Mutating a minibinder against a phage head-tail connector protein

The target is the phage gp6-like head-tail connector protein: MRQNFTVTVPTTSPSLLTLPQLRAVAGLAPGDTSQDIDLAQLGLQISAEIAVACNVASDGMNVPSLKAETIAETIWNEDCDGELLLARGFISSATVLELSTSVASGDFFINRAAGILSRANSGRPWRWQVGTIEVTYVAGFSDDKVPADLVGVASDLARLRLSSAARDPLVKSESIEVPDVQTRRLDFWIGAIPGTELSPVPPDLLARLGAYRNVVVA

The starting binder is: SSNLTPPQRARVILQSKHFLKDIIRSGDKSEAAKAKARALYQENSDAGGRLSADLERRVRALLAQ

Backbone model:
């Protein structure tokens, strides 16, 4: 199965955290907008890092995002299979052209979190025709639907970045033997510690992202 | 590993099926690799997808060939 996709409507709100949430993470009063520009940049940075850590599929033109985006995907179907795999999961809506003909919404099903389309006909399993399948879909979380555990990870990552900035992040050549802090500082600066991945997201936060990762078979 | 959510497992199963078909149809893979791919594809079909929790590891072994 061969496929190509483009993000046709990128998210206008790529941050997983709102400004009020970022202010709370920074320990600011809810109405204290004095750091909003810096906090907004922090929110964008950590959200991009989380999307990369989750292996969100990229079209090579847009920054990958877990936030709701509209995608146009073309699949060159080679088999009469009942299931098609989309590049992204967490689908909220889709429209389908099968050989340039519209497929009614009752004639396919979406496994939304998996990003899998199943063909149907009159409520019964069916097969996708061999040829071009064009899918336009919304993938990712709208602003009001970001899962609480994902907000929690983003908040904790933001807190770590703010804490690191206060402690002078350029002190790489000095290390202190403190079990948790020492390990995290080494992970932050070295990144290639044996048994760790090259990711700016710490291992304990990576584990909490487990359900959101795009798991790929090579 | 075995901690995949049901949607993640469904993605892995479908990806693995597509990958096994690509091996079977390839001009570049040995007949031994194609024979293993056909056997795995059939095994997954006979088990109704149950072996798909282990399918990723077995497909990776084919990549080493």
């Amino acid at each position: 199965m061969r496929q190509n996709f483009t993000v046709t409507v990128p998210t206008t709100s790529p941050s997983l955290l709102t400004l009020p949430q970022l202010r709370a993470v920074a320990g600011l009063a809810p109405g204290d907008t004095s750091q909003d520009i810096d906090l907004a940049q922090l929110g964008l940075q950590i959200s991009a890092e989380i999307a990369v850590a989750c292996n969100v599929a990229s079209d090579g033109m847009n920054v990958p995002s877990l936030k709701a985006e509209t995608i146009a995907e073309t699949i060159w179907n080679e088999d009469c299979d009942g299931e098609l795999l989309l590049a992204r999961g967490f689908i909220s809506s889709a429209t389908v052209l099968e050989l340039s003909t519209s497929v009614a919404s009752g004639d396919f099903f979406i496994n939304r979190a998996a990003g899998i389309l199943s063909r149907a006909n009159s409520g019964r399993p069916w097969r996708w025709q061999v040829g071009t399948i064009e899918v336009t879909y919304v993938a990712g979380f709208s602003d009001d639907k970001v899962p609480a555990d994902l907000v929690g990870v983003a908040s904790d990552l933001a807190r770590l970045r703010l804490s690191s900035a206060a402690r002078d992040p350029l002190v790489k050549s000095e290390s202190i033997e403190v079990p948790d802090v020492q390990t995290r500082r080494l992970d932050f600066w070295i990144g290639a510690i044996p048994g760790t991945e090259l990711s700016p997201v710490p291992p304990d936060l990576l584990a909490r992202l487990g359900a959101y990762r795009n798991v790929v078979v090579a | 590993s075995s901690n995949l959510t049901p949607p993640q497992r469904a993605r892995v199963i479908l990806q693995s099926k597509h990958f096994l078909k690509d091996i079977i149809r390839s001009g570049d893979k040995s007949e031994a690799a194609k024979a293993k791919a056909r056997a795995l594809y059939q095994e997954n079909s006979d088990a109704g997808g149950r072996l798909s929790a282990d399918l990723e590891r077995r497909v990776r072994a084919l990549l080493a060939q």

All structures and binding outcomes here are computed predictions, and none has been measured.

The first design, R11D/L14M/V59L, is strongly disfavored by the calculation. In the starting binder, Arg11 on helix 1 lies against target Leu85 and Ala114 and hydrogen-bonds to Asn214 and the backbone of Leu86 and Ala114. Binder Leu14 meets target Glu83, Leu85 and Ile116, while Val59 on helix 3 has no lasting contact. The mutant cannot be placed reliably. A short, acidic aspartate is unlikely to replace arginine's bonds, but the blame cannot be assigned to one mutation. The starting binder remains the current lead.

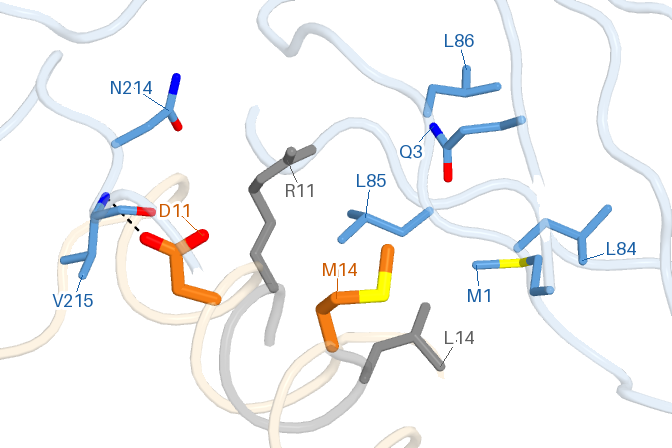
R11D and L14M, with old side chains gray and new ones orange, are shown near target residues in blue, including Leu85, Leu86 and Asn214. In every panel, a dashed line is a polar contact in that particular model; some don't hold up in repeat predictions, and the text doesn't count them.

With S45A, the modelled interaction is essentially unchanged. Neither serine nor alanine at this helix 2 position keeps contact with the target, so the hydroxyl appears dispensable. The mutation is not kept.

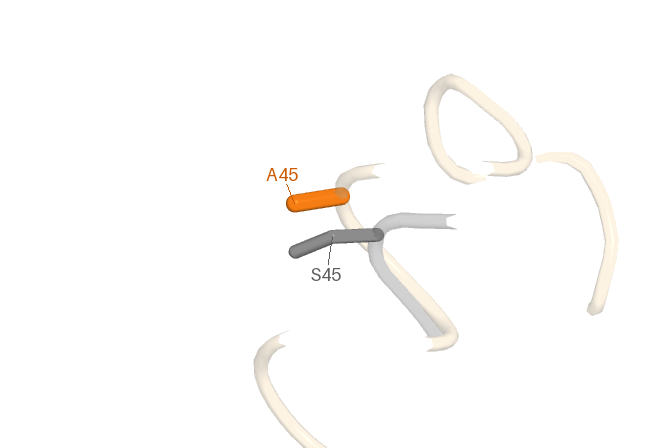
S45A is shown with no target residue close enough to draw.

P7W/S16V/H18W, all in helix 1, is predicted to be tolerated, without benefit. Trp7 retains proline's contacts with target Ala113 and Ala114 and adds Phe90, Tyr212 and a hydrogen bond to the Ala211 backbone. Val16 settles against target Val217, and Trp18 reaches beyond target Met1 to Asp79 and Asp81. The contacts do not explain why this larger footprint gains nothing, and the current lead stands.

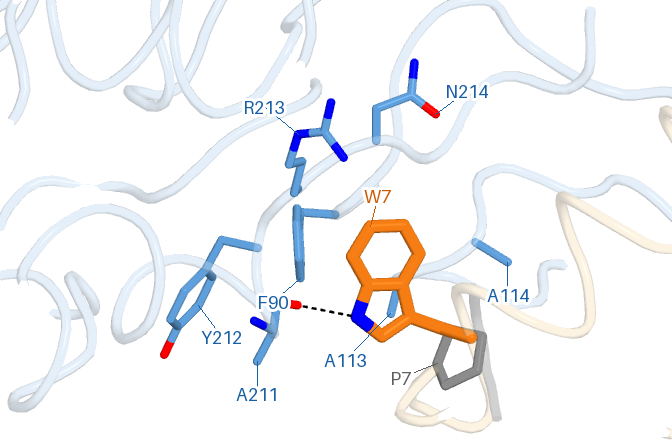
P7W is shown with target residues including Phe90, Ala113, Ala114 and Tyr212.

The calculation is indifferent to F19Q. Phe19 on helix 1 has no stable target partner, whereas glutamine touches target Val217 and hydrogen-bonds to its backbone. Binder Gln15 meanwhile loses its bond to the target Val215 backbone, so the gain may be offset. Phenylalanine stays.

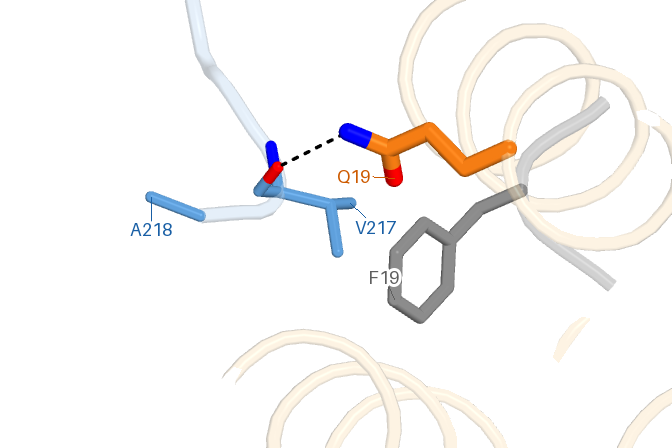
F19Q is shown beside target Val217 and Ala218.

D22E is predicted to be neutral and is set aside. Both acids at this helix 1 position only graze target Met1, so the extra methylene finds nothing new.

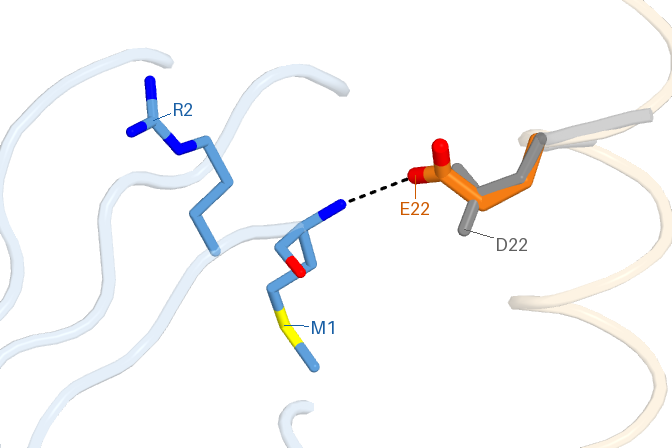
D22E is shown near target Met1 and Arg2.

With R11T, the modelled interaction gets weaker. Threonine still touches target Leu85 but gives up the Ala114 contact and all of arginine's hydrogen bonds, and binder Leu63 leaves target Ala218. This single mutation shows that the arginine matters, probably because it puts hydrogen-bond donors at the end of a chain long enough to reach the target backbone. Arg11 is retained.

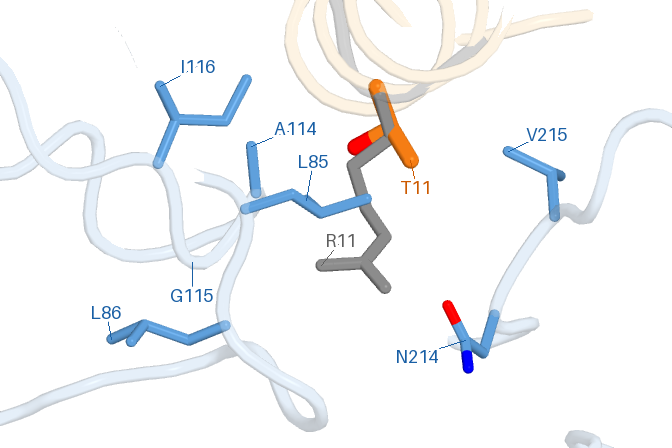
R11T is shown with target residues including Leu85, Leu86, Ala114 and Asn214.

Q8W/R11I/L63M is predicted to be severely damaging and is discarded. In the current lead, Gln8 on helix 1 hydrogen-bonds to the backbone of target Gly210 and Arg213, and Leu63 on helix 3 rests on target Ala218. The mutant gives no trustworthy complex to inspect. Isoleucine cannot make arginine's side-chain bonds, and tryptophan may not fit where glutamine sits, so two polar anchors are plausibly lost together.

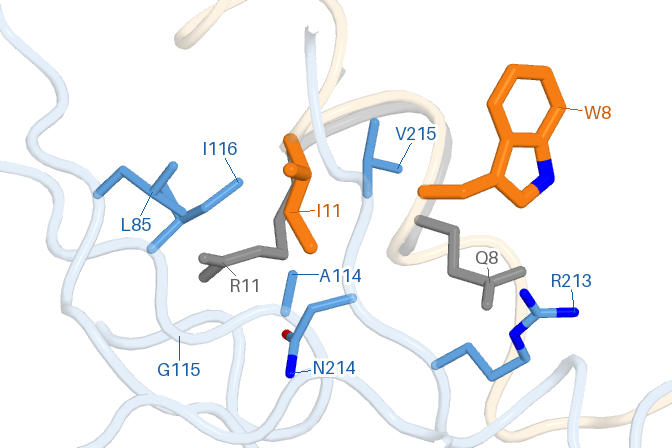
R11I and Q8W are shown with target residues including Leu85, Ala114, Arg213 and Val215.

F19Q/R25K/E43Q leaves the modelled interaction about where it was. Gln19 again bonds to the backbone of target Val217. Farther along helix 1, Arg25 forms salt bridges with target Glu78 and Asp79, and lysine keeps only the latter. Binder Lys21 also loses its bridge to Asp79, while position 43 on helix 2 has no persistent contact either way. Gains and losses may cancel, and nothing is carried forward.

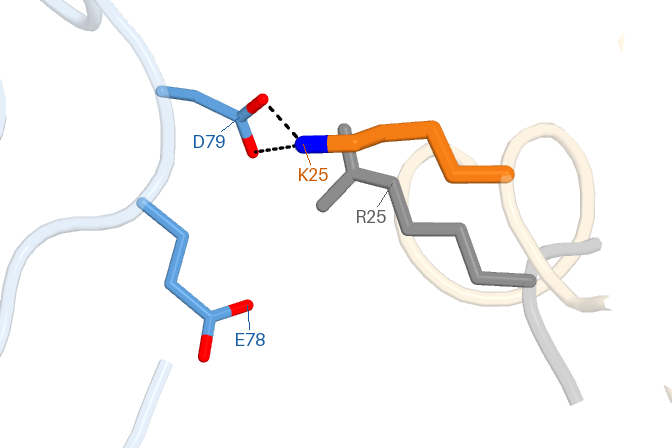
R25K is shown beside target Glu78 and Asp79.

Q8L/H18V/E56I is predicted to be tolerated but does not displace the current lead. Leu8 touches target Ala211 without glutamine's hydrogen bonds, Val18 still meets target Met1, and Ile56 on helix 3 stays out of the interface. New contacts elsewhere, including a bond from binder Arg11 to the target Ala87 backbone, may compensate. In this combination, at least, the Gln8 bonds can be spared.

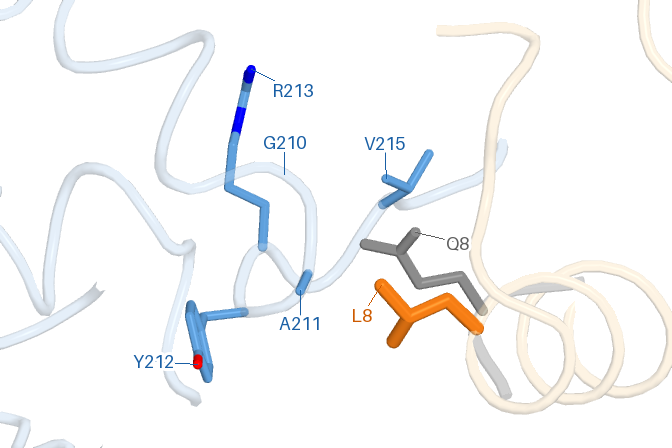
Q8L is shown with target residues including Gly210, Ala211 and Arg213.

L4I/A10D/E56K is neither favored nor disfavored by the calculation. Asp10 on helix 1 turns a glancing contact into a hydrogen bond with target Asn111, and Lys56 reaches target Val217. However, Ile4 in the binder's opening loop only brushes target Val215, on which leucine rests, and binder Val12 loses target Val217. It looks like an even exchange, and the design is not adopted.

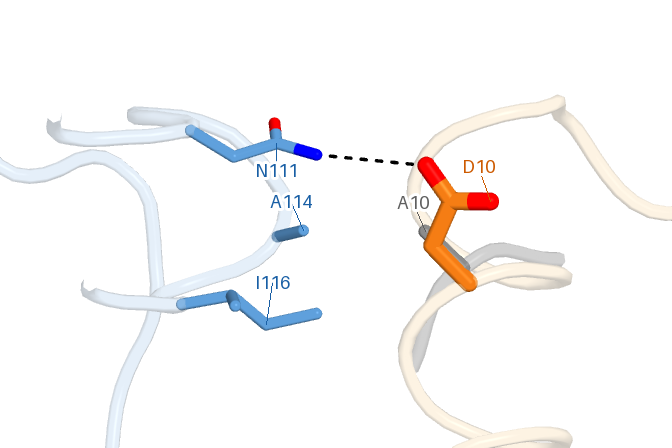
A10D is shown with target Asn111, Ala114 and Ile116.

P7K is disfavored by the calculation. Lysine contacts target Ala113 and Ala114 just as proline does, although binder Gln8 slips off target Ala211 and binder Asp22 gains a bond to target Met1. These shifts do not clearly explain the result. A ring may suit this small nonpolar patch better than a flexible, charged chain, which would also fit the tolerated design containing Trp7. Proline stays.

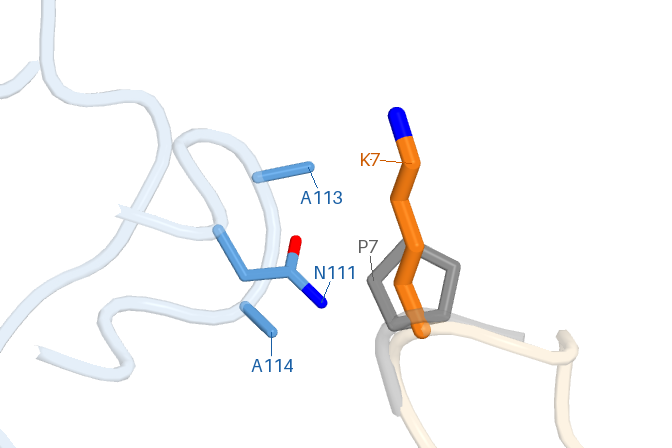
P7K is shown with target Asn111, Ala113 and Ala114.

With R11P/H18R/R25A, the modelled interaction gets much weaker, and no dependable binding geometry emerges. The design removes the side chain that bonds to target Leu86 and Ala114, changes the one beside Met1, and removes the one bridging Glu78 and Asp79. Proline also lacks a backbone NH and may distort helix 1. These effects cannot be separated, and all three mutations are dropped.

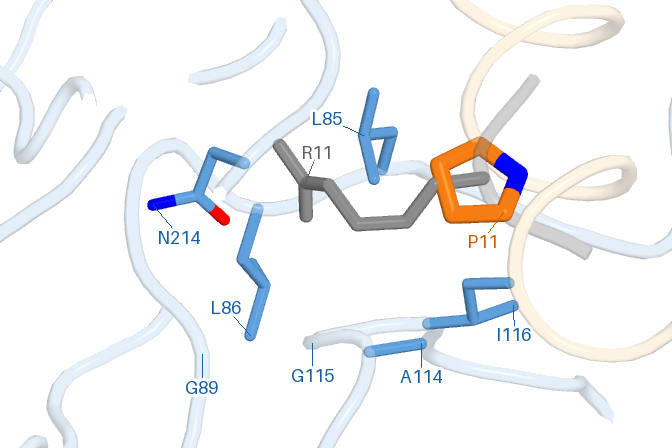
R11P is shown with target residues including Leu85, Leu86, Ala114 and Asn214.

F19K is predicted to be advantageous. Unlike phenylalanine, lysine lies against target Val217. Binder Arg60 also gains a hydrogen bond to the target Val216 backbone, while binder Leu63 loses target Ala218. Lysine's methylenes suit a valine neighbour, and its positive charge may suit the nearby end of the target chain, which could explain why neutral glutamine brings no gain. This design becomes the current lead, and the mutations that follow are made on it.

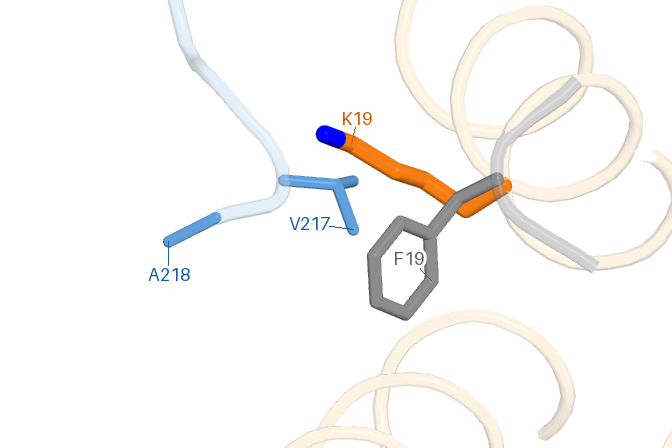
F19K is shown beside target Val217 and Ala218.

Adding Q8H makes the modelled interaction much weaker. Yet histidine keeps the backbone bonds to target Gly210 and Arg213 and adds one to Ala211, and the only contact lost is between binder Leu4 and target Val215. That hardly accounts for so large a penalty. The rigid ring may fit less comfortably than glutamine or leucine, but this is conjecture. Gln8 is kept.

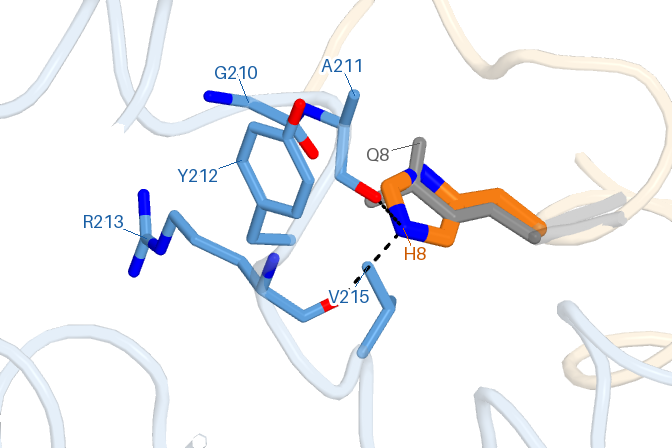
Q8H is shown with target residues including Gly210, Ala211, Arg213 and Val215.

R11E is predicted to be damaging. Glutamate retains only the contact with target Ala114, losing Leu85 and the hydrogen bonds, and binder Lys19 comes away from target Val217. A carboxylate cannot donate to backbone carbonyls, so, as with threonine, the loss of arginine's long-reaching donors is the likely cause. The current lead is unchanged.

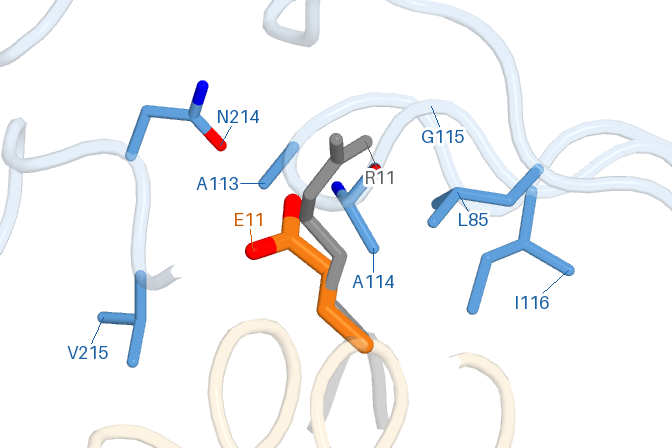
R11E is shown with target residues including Leu85, Ala114 and Asn214.

E56R makes little difference to the calculation and is not taken up. Glutamate skims target Val217 and arginine skims Val215 instead. Binder Gln15, Lys19 and Arg60 each lose a contact with this target segment at no evident cost, a caution against crediting any one contact for the F19K gain.

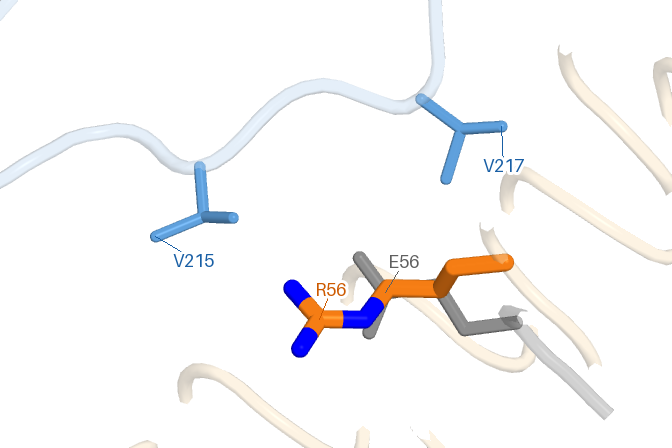
E56R is shown near target Val215 and Val217.

S16A/H18F/A39V is favored by the calculation and becomes the current lead. Ala16, like serine, only grazes target Val217, and Phe18 takes over histidine's contact with target Met1. Val39 on helix 2 makes a new contact with target Ala218. Binder Lys19 now hydrogen-bonds to the backbone of target Val217 and Ala218, although the bond from binder Arg60 is lost. Alanine may steady the helix, phenylalanine may suit the nonpolar methionine, and valine may help hold the target's tail, but none is tested alone.

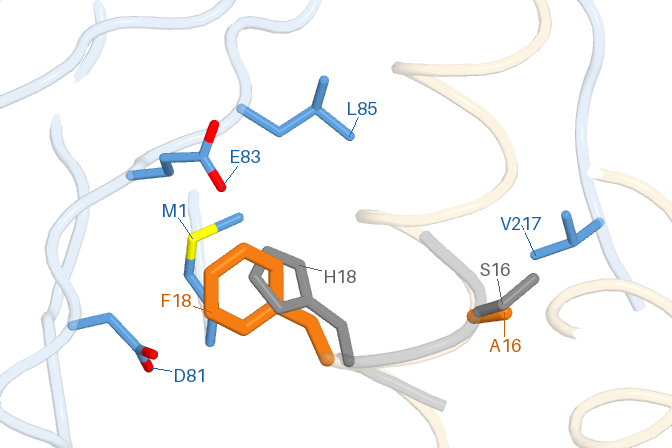
H18F and S16A are shown with target residues including Met1, Leu85 and Val217.

The best design overall carries S16A/H18F/F19K/A39V, and its modelled interaction is much stronger than that of the starting binder. Its sequence is: SSNLTPPQRARVILQAKFKLKDIIRSGDKSEAAKAKARVLYQENSDAGGRLSADLERRVRALLAQ

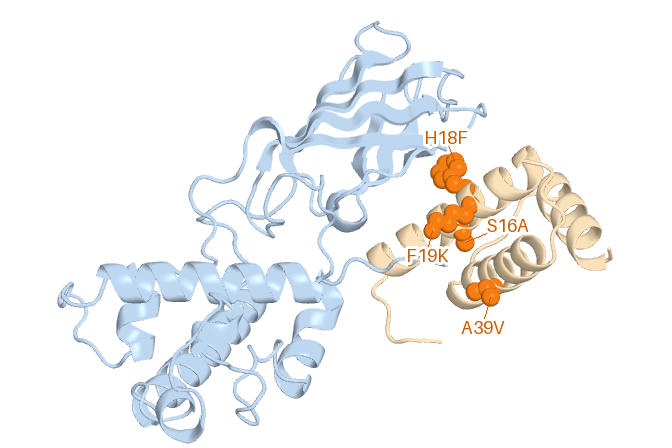
The final complex is shown with the target pale blue, the binder pale orange and the side chains that differ from the start as orange spheres.

The predictions favor a binder whose first helix carries a confidently modelled interface rich in bonds to the target backbone. The clearest preference is for Arg11, which reaches the backbone of target Leu86 and Ala114, and every design replacing it fares worse. Binder Gln8, Gln15 and Lys19 supply hydrogen bonds along the target's C-terminal stretch from Gly210 to Ala218, with lysine preferred to phenylalanine at position 19.

Around these, the favored design places nonpolar side chains: Pro7 on target Ala113 and Ala114, Leu14 on Leu85 and Ile116, and Phe18 on Met1, with binder Leu4, Val12, Val39 and Leu40 lining the target's tail. Binder Lys17, Lys21 and Arg25 offer positive charge to the target's acidic loop of Glu78, Asp79 and Asp81, though not every bridge seems necessary. The calculations argue against short or acidic residues at binder position 11, histidine at 8 and lysine at 7, and they do not reward added bulk simply because it touches more of the target.